Designing an antibody against a helix-hairpin-helix protein

The target was a helix-hairpin-helix domain-containing protein from unclassified Gammaproteobacteria: MYINKTIATLLLTCLFIGNVNAQSILNANTASETELSSIPGFNEAAIELILENRPFNTVGELNNQLSTLMSSNELEDVYGYVFVPLKLNSASDDDIQLIPGVGSRMAHEFEEYRPYTSMNQFRREIGKYVDEDEVARYEMYVILE

The starting antibody Fv, numbered sequentially along each chain, was: VH: EVQLVQSGAEVKKPGASVKVSCKASGYTSTSYSMYWVRQAPGQGLEWIGEINTVVLRTNFNEKFKSRATLTVDTSTSTAYLELSSLRSEDTAVYYCARPGDTDYWGQGTLVTVSS VL: DIQMTQSPSSLSASVGDRVTITCKASQNVYGNLAWFQQKPGKAPKGLIRSATTLESGVPSRFSGSGSGTDFTLTISSLQPEDFATYYCQQFFNDSETFGQGTKVEIK

Co-folded model of the target and the binder:
Amino acid sequence: MYINKTIATLLLTCLFIGNVNAQSILNANTASETELSSIPGFNEAAIELILENRPFNTVGELNNQLSTLMSSNELEDVYGYVFVPLKLNSASDDDIQLIPGVGSRMAHEFEEYRPYTSMNQFRREIGKYVDEDEVARYEMYVILE
Amino acid sequence: EVQLVQSGAEVKKPGASVKVSCKASGYTSTSYSMYWVRQAPGQGLEWIGEINTVVLRTNFNEKFKSRATLTVDTSTSTAYLELSSLRSEDTAVYYCARPGDTDYWGQGTLVTVSS
Amino acid sequence: DIQMTQSPSSLSASVGDRVTITCKASQNVYGNLAWFQQKPGKAPKGLIRSATTLESGVPSRFSGSGSGTDFTLTISSLQPEDFATYYCQQFFNDSETFGQGTKVEIK
């Protein structure tokens, strides 16, 4: 219940950005202070840390910084709202596993099919292991580079 | 060469706790999950839970969730399973395992629970 | 809970026989299935990951097939070292369940 309401509120806020990214995860490197303030459980210290230390080259760098303020369980919740996009063809095992719900077995599958030349390839190959909704969720965390 | 080496056999009374260790060595990978599985005498394999070493998330078989604790000491590359409120039906060989291109399993730890 | 049912629970076979073991999931687990071999007094050994991928060092006479709910482990020509108990394991959605096992015995 509460997770759905929180997600819907964040998604509604994102819809003011027109027909782009209405249901996307915030990019820690570009999100406004207002957008970061809308993340449930995200205190002023975490917002300040992001604003003062960005740009982060990888989500691992973001995670190293935020880990000084928040537990890994808290961060898994936070990464439902904000992230640093993963480069599909070069992201480390550790960084892939920062996607909420992605463990070592799924991270291996992300890497198994490299190099990716299209997002359709990603959907087809990862869809062997998870349903369409989960593939769509993963797509919000990655970029084709 | 990759190895998972577990602590020695334990004999416990009902109501006690046991803590089994699993030391990993010889790995070239920087990330992994550690799985815990048990096997009662003459029975099949039963999954207990897992711990992810990157985000330190645990997942448990609901049967064990209230009694099992999984931890990792990354400085010693050692994972631990602690099972509390032991009963006679907890008598089993307890295994740790790491999935990957090749699965690696510990040698097993016999835990005997008897009055 | 996802239930995994193996068939048969045991079988007798001769060296050189083709052996087929099936595993049925109570719901769609996609390709999230592994096969293991266990000999008495030993830890299980992985054979097949992700339903069809042969683990490193496993002889090519072992193969896995299937997806979704119906899975098969095949040993194309049984060897003396293959007499063991075989388990399937699903690992879909942070849940893991083993099948009850299939014992392969010398005829």

All structures and binding outcomes here were computed, with no measured affinities behind them.

The first step put asparagine in place of light-chain Tyr30, and predicted affinity decreased sharply. This CDR-L1 tyrosine had lain against target residues Lys128 through Asp131, where a helix gives way to a loop. The variant could not be docked reliably, but a small amide probably could not cover the ring's surface. The starting design remained the template.

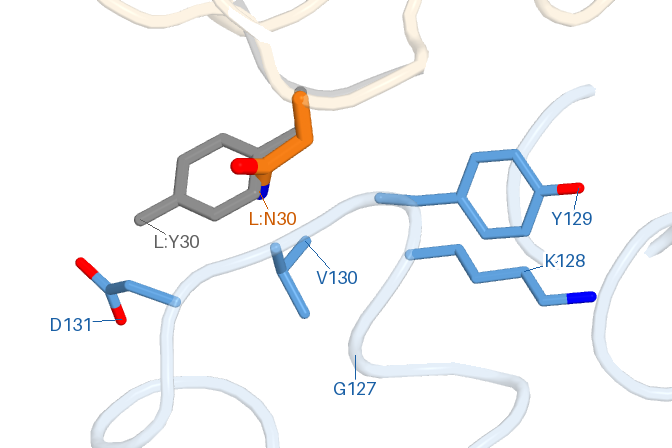
Asparagine in place of light-chain Tyr30, overlaid on the earlier pose by target Lys128 to Asp131, with the old side chain gray, the new orange and the target blue. These views use one predicted model apiece and draw its polar contacts as dashes; some don't hold up in repeat predictions, and the text doesn't count them.

Leucine in place of heavy-chain Ser31, alanine in place of heavy-chain Val54 and methionine in place of light-chain Gly31 together brought a predicted loss. The serine had grazed target Asp93 and Asp94, the valine had rested on Asp94 and Gln97, and the glycine had shared a backbone hydrogen bond with Lys128. With no dependable model of the complex, the cause stayed unclear, and the template stood.

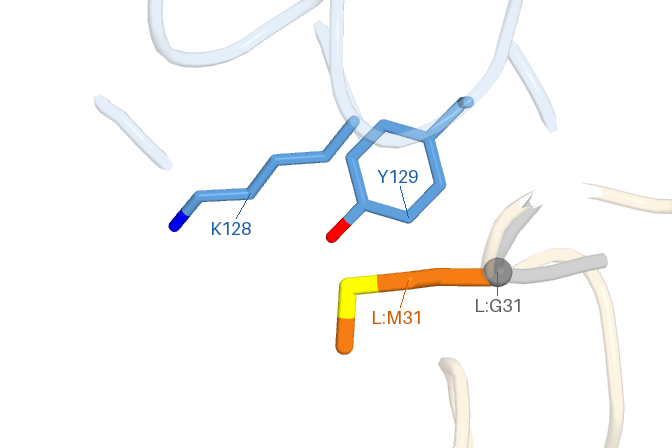
Methionine in place of light-chain Gly31, beside target Lys128 and Tyr129.

Next came threonine in place of heavy-chain Ser31 and phenylalanine in place of light-chain Asn32, for a large predicted loss. The asparagine had packed against target Tyr129 and hydrogen-bonded to its backbone, a bond that a phenyl ring cannot make. That was a plausible cause, though the variant's placement was uncertain and threonine may have contributed. Neither was kept.

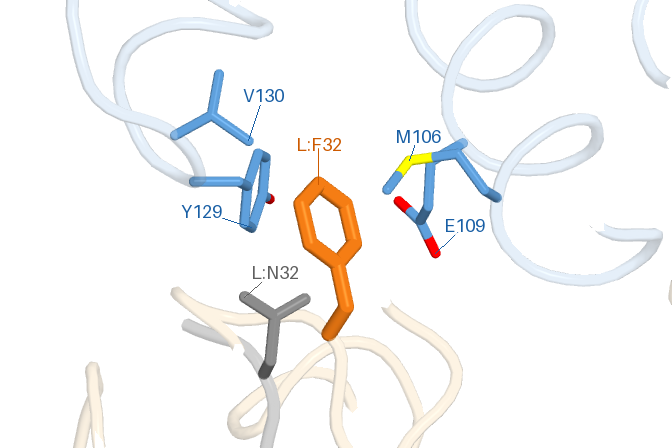
Phenylalanine in place of light-chain Asn32, near target Glu109, Tyr129 and Val130.

With isoleucine in place of heavy-chain Val55, predicted affinity increased. The CDR-H2 valine had packed against target Leu98, while isoleucine reached both Leu98 and Gln97 on the same helix. Heavy-chain Arg57 also settled against target Glu76. The extra carbon probably filled the space better while keeping valine's branched, nonpolar character. This design became the template.

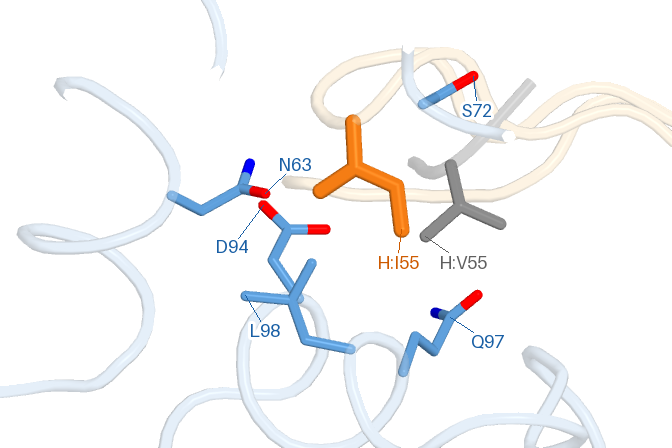
Isoleucine in place of heavy-chain Val55, near target Gln97 and Leu98.

Glycine in place of heavy-chain Pro99 left predicted affinity about the same. In the template, this CDR-H3 proline only brushed target Ser104, Arg105 and His108, so there was apparently little to lose. Glycine just grazed Ser104, and heavy-chain Asn52 picked up a hydrogen bond to target Asp94. Proline stayed.

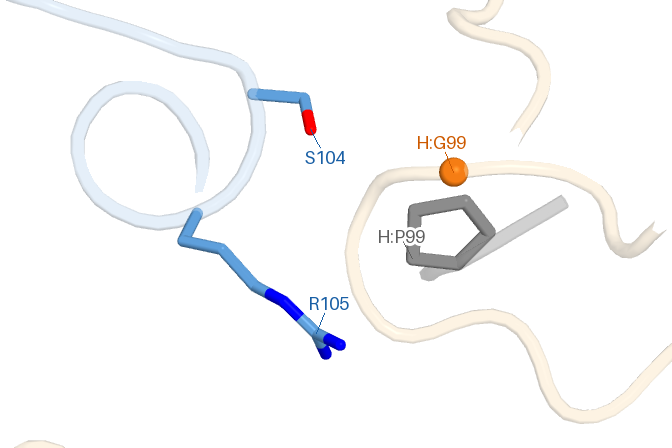
Glycine in place of heavy-chain Pro99, by target Ser104 and Arg105.

Lysine in place of heavy-chain Val54, combined with alanine in place of heavy-chain Arg57, produced a steep predicted loss. The valine had sat against target Asp94. The arginine had formed a salt bridge with target Glu76 and hydrogen bonds to the backbone of Gln97 and Leu98, none of which a methyl group can supply. No trustworthy complex emerged, and lysine's share of the loss was unknown. Both were dropped.

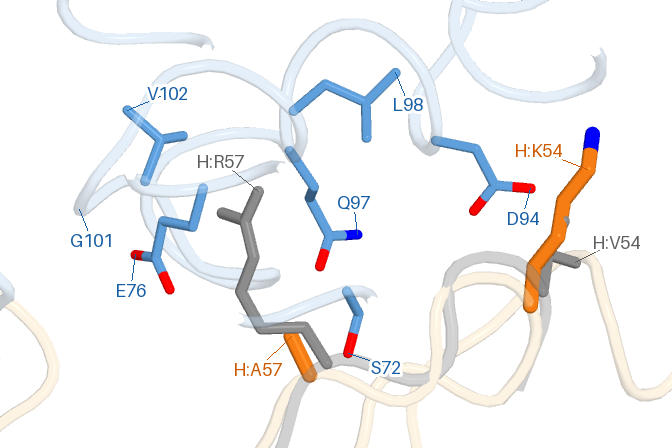
Alanine and lysine in place of heavy-chain Arg57 and Val54, near target Glu76, Asp94, Gln97 and Leu98.

When asparagine went in place of light-chain Ser50, predicted affinity decreased. Both versions of this CDR-L2 residue hydrogen-bonded to target Glu109 and packed against Tyr129, and light-chain Arg49 even gained a hydrogen bond to target His108. The contacts did not account for the result. Serine was retained.

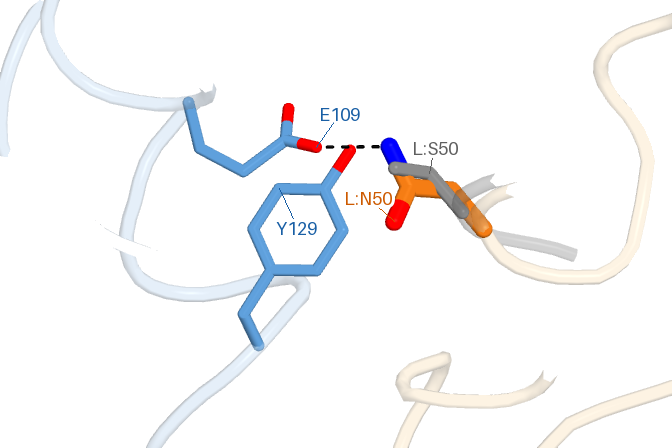
Asparagine in place of light-chain Ser50, by target Glu109 and Tyr129.

Asparagine in place of light-chain Asp94 and glutamine in place of light-chain Glu96, both in CDR-L3, gave a predicted gain. The aspartate had made no lasting contact, whereas asparagine hydrogen-bonded to the backbone of target loop residues Gly101 and Gly103. An amide can donate hydrogen bonds, as a carboxylate cannot, which may have helped. Glutamine gave up the glutamate's salt bridge to target Arg105, and heavy-chain Tyr35 stopped packing against that arginine, but heavy-chain Asp103 formed a new salt bridge to it. The pair entered the template with their effects unseparated.

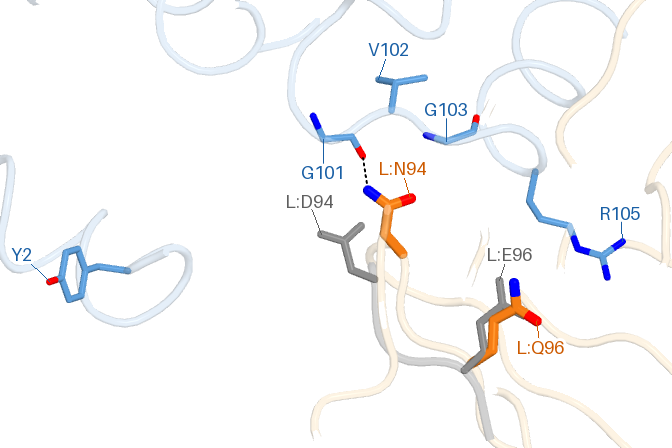
Asparagine and glutamine in place of light-chain Asp94 and Glu96, near target Gly101, Gly103 and Arg105.

Predicted affinity after histidine in place of heavy-chain Leu56 and phenylalanine in place of light-chain Asn32 was far lower. The leucine had bonded to target Ser72 through its backbone, and the asparagine had again engaged target Tyr129. No convincing complex was obtained. Phenylalanine had now appeared in two heavy losses, making it a suspect, though never tested alone. The template held.

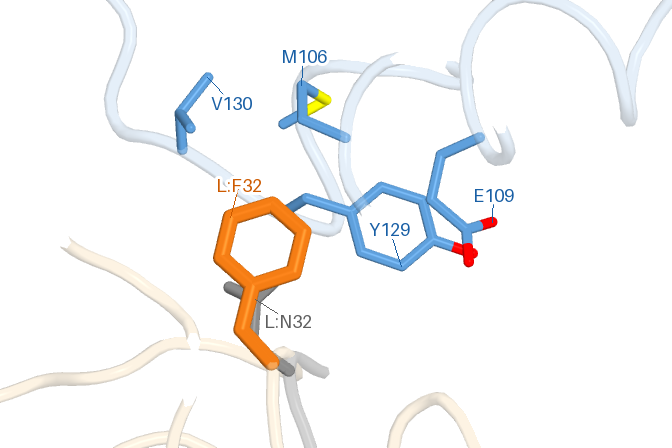
Phenylalanine in place of light-chain Asn32, with target Met106, Glu109, Tyr129 and Val130.

The next step combined proline in place of heavy-chain Tyr35, threonine in place of heavy-chain Ile55 and isoleucine in place of light-chain Phe91, with a large predicted loss. Proline lacked the tyrosine's hydrogen bond to target Arg105, although the new light-chain isoleucine still packed there. Threonine, smaller and more polar, lost the packing against target Gln97 and Leu98. The antibody shifted, and heavy-chain Leu56 and Arg57 lost contacts with target Ser72, Leu98 and Ile99. The disruption seemed to spread beyond the replaced residues, and all three were discarded.

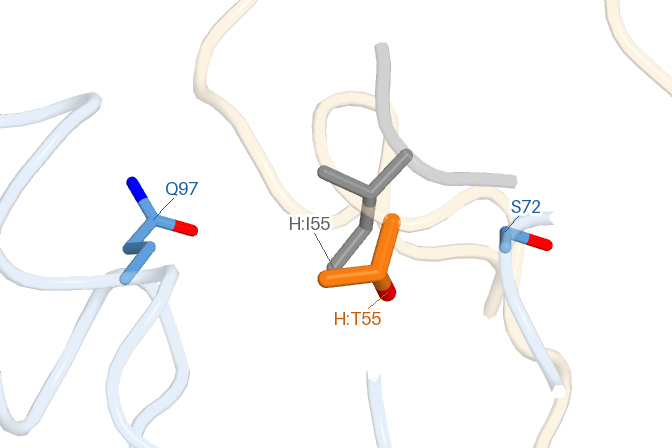
Threonine in place of heavy-chain Ile55, near target Ser72 and Gln97, with the old binder overlaid on the new pose.

Valine in place of heavy-chain Pro99, leucine in place of light-chain Gly31 and tyrosine in place of light-chain Phe91 increased predicted affinity. Valine packed against target Arg105, which proline had only skimmed, and tyrosine preserved the aromatic contact there. Leucine kept the backbone bond to target Lys128 and added packing against Lys128 and Tyr129. Heavy-chain Asp103 lost its salt bridge, while heavy-chain Asp101 no longer sat near the like-charged target Glu112. Added packing and less repulsion may both have mattered, and the three replacements joined the template together.

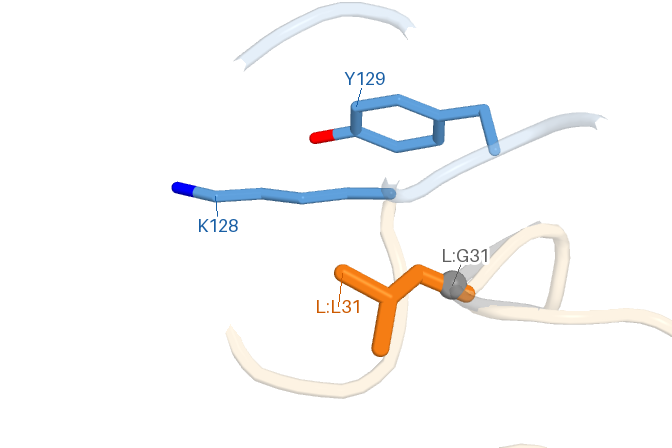
Leucine in place of light-chain Gly31, beside target Lys128 and Tyr129.

Serine in place of heavy-chain Tyr35 and threonine in place of light-chain Tyr30 lowered predicted affinity greatly. Serine lost the tyrosine's hydrogen bond, by then made to target Ser104. Threonine bonded to and packed against target Tyr129 but left Lys128, Val130 and Asp131 uncovered. Several other contacts vanished, including the backbone bond from light-chain Leu31. Short polar side chains apparently lacked the reach of the rings, and both tyrosines stayed.

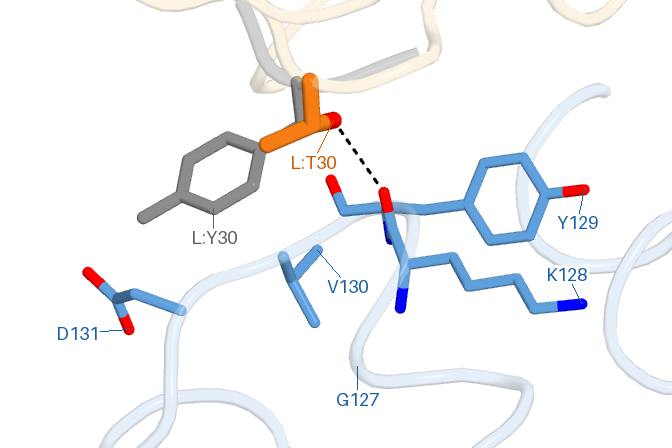
Threonine in place of light-chain Tyr30, near target Lys128 to Asp131.

Lysine in place of heavy-chain Arg57 made no appreciable difference to predicted affinity. It lost arginine's packing against target Glu76 and Leu98, but kept the Glu76 salt bridge and bonded to the backbone of Gln97, Ile99 and Val102. A long, positively charged hydrogen-bond donor seemed to be what mattered. The template kept arginine.

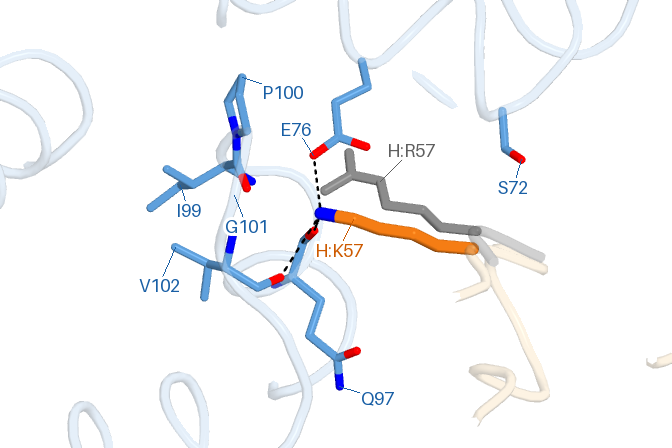
Lysine in place of heavy-chain Arg57, near target Glu76, Gln97, Ile99 and Val102.

With isoleucine in place of heavy-chain Val99 and arginine in place of light-chain Leu31, predicted affinity was essentially unchanged. Isoleucine packed against target Arg105 as valine had, and arginine reproduced leucine's contacts with target Lys128 and Tyr129, presumably using its hydrocarbon stem. Both sites appeared to have some latitude. Neither replacement was adopted.

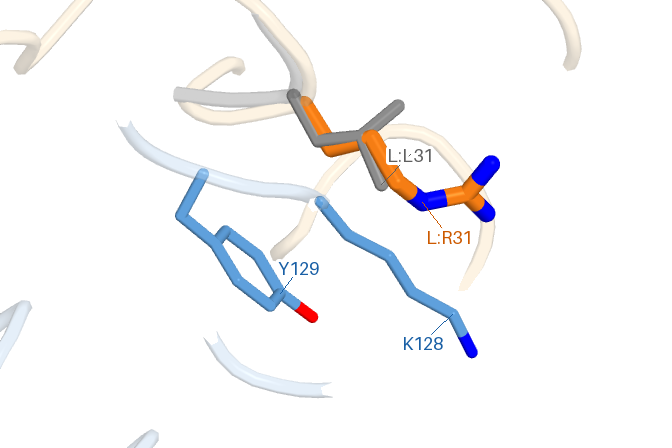
Arginine in place of light-chain Leu31, beside target Lys128 and Tyr129.

Methionine in place of heavy-chain Leu56, tryptophan in place of heavy-chain Arg57 and alanine in place of light-chain Arg49 led to a large predicted loss. Methionine lost the backbone bond to target Ser72. Tryptophan packed broadly, reaching target Tyr79 and Pro100, but forfeited the Glu76 salt bridge and the backbone bonds from Gln97 to Ile99. Alanine, at a framework position, gave up a salt bridge to target Glu112 and contacts with His108. Extra packing seemingly could not offset the missing polar interactions, and the template stood.

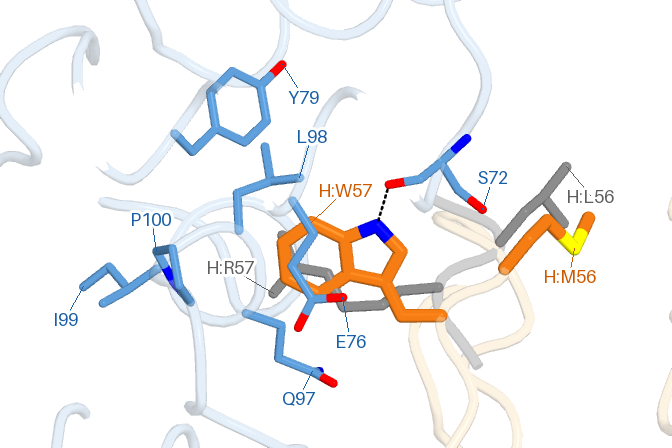
Tryptophan and methionine in place of heavy-chain Arg57 and Leu56, near target Ser72, Glu76, Tyr79 and Leu98.

The best design carried heavy-chain Ile55 and Val99 with light-chain Leu31, Tyr91, Asn94 and Gln96. It had a confidently modelled interface and a large predicted gain over the start: VH: EVQLVQSGAEVKKPGASVKVSCKASGYTSTSYSMYWVRQAPGQGLEWIGEINTVILRTNFNEKFKSRATLTVDTSTSTAYLELSSLRSEDTAVYYCARVGDTDYWGQGTLVTVSS VL: DIQMTQSPSSLSASVGDRVTITCKASQNVYLNLAWFQQKPGKAPKGLIRSATTLESGVPSRFSGSGSGTDFTLTISSLQPEDFATYYCQQYFNNSQTFGQGTKVEIK

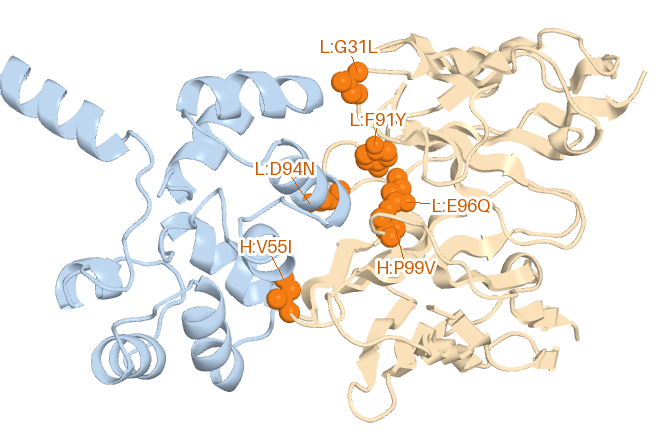
The final complex, target pale blue and antibody pale orange, with side chains that differ from the start as orange spheres.

Against this target, the predictions favored a long cation at heavy-chain 57, facing target Glu76 and nearby backbone, and isoleucine at heavy-chain 55 against target Gln97 and Leu98. Around target Lys128 to Asp131, they favored tyrosine's broad ring at light-chain 30 and the small polar side chains of light-chain Asn32 and Ser50. Evidence from combined replacements also supported a packing side chain at light-chain 31, an amide at light-chain 94 for the target's glycine-containing loop, and a branched heavy-chain 99 with an aromatic light-chain 91 against target Arg105. The changes to avoid were asparagine at light-chain 30 or 50 and, less certainly, phenylalanine at light-chain 32, shrinking heavy-chain Tyr35, or removing the positive charge from heavy-chain 57 or light-chain 49.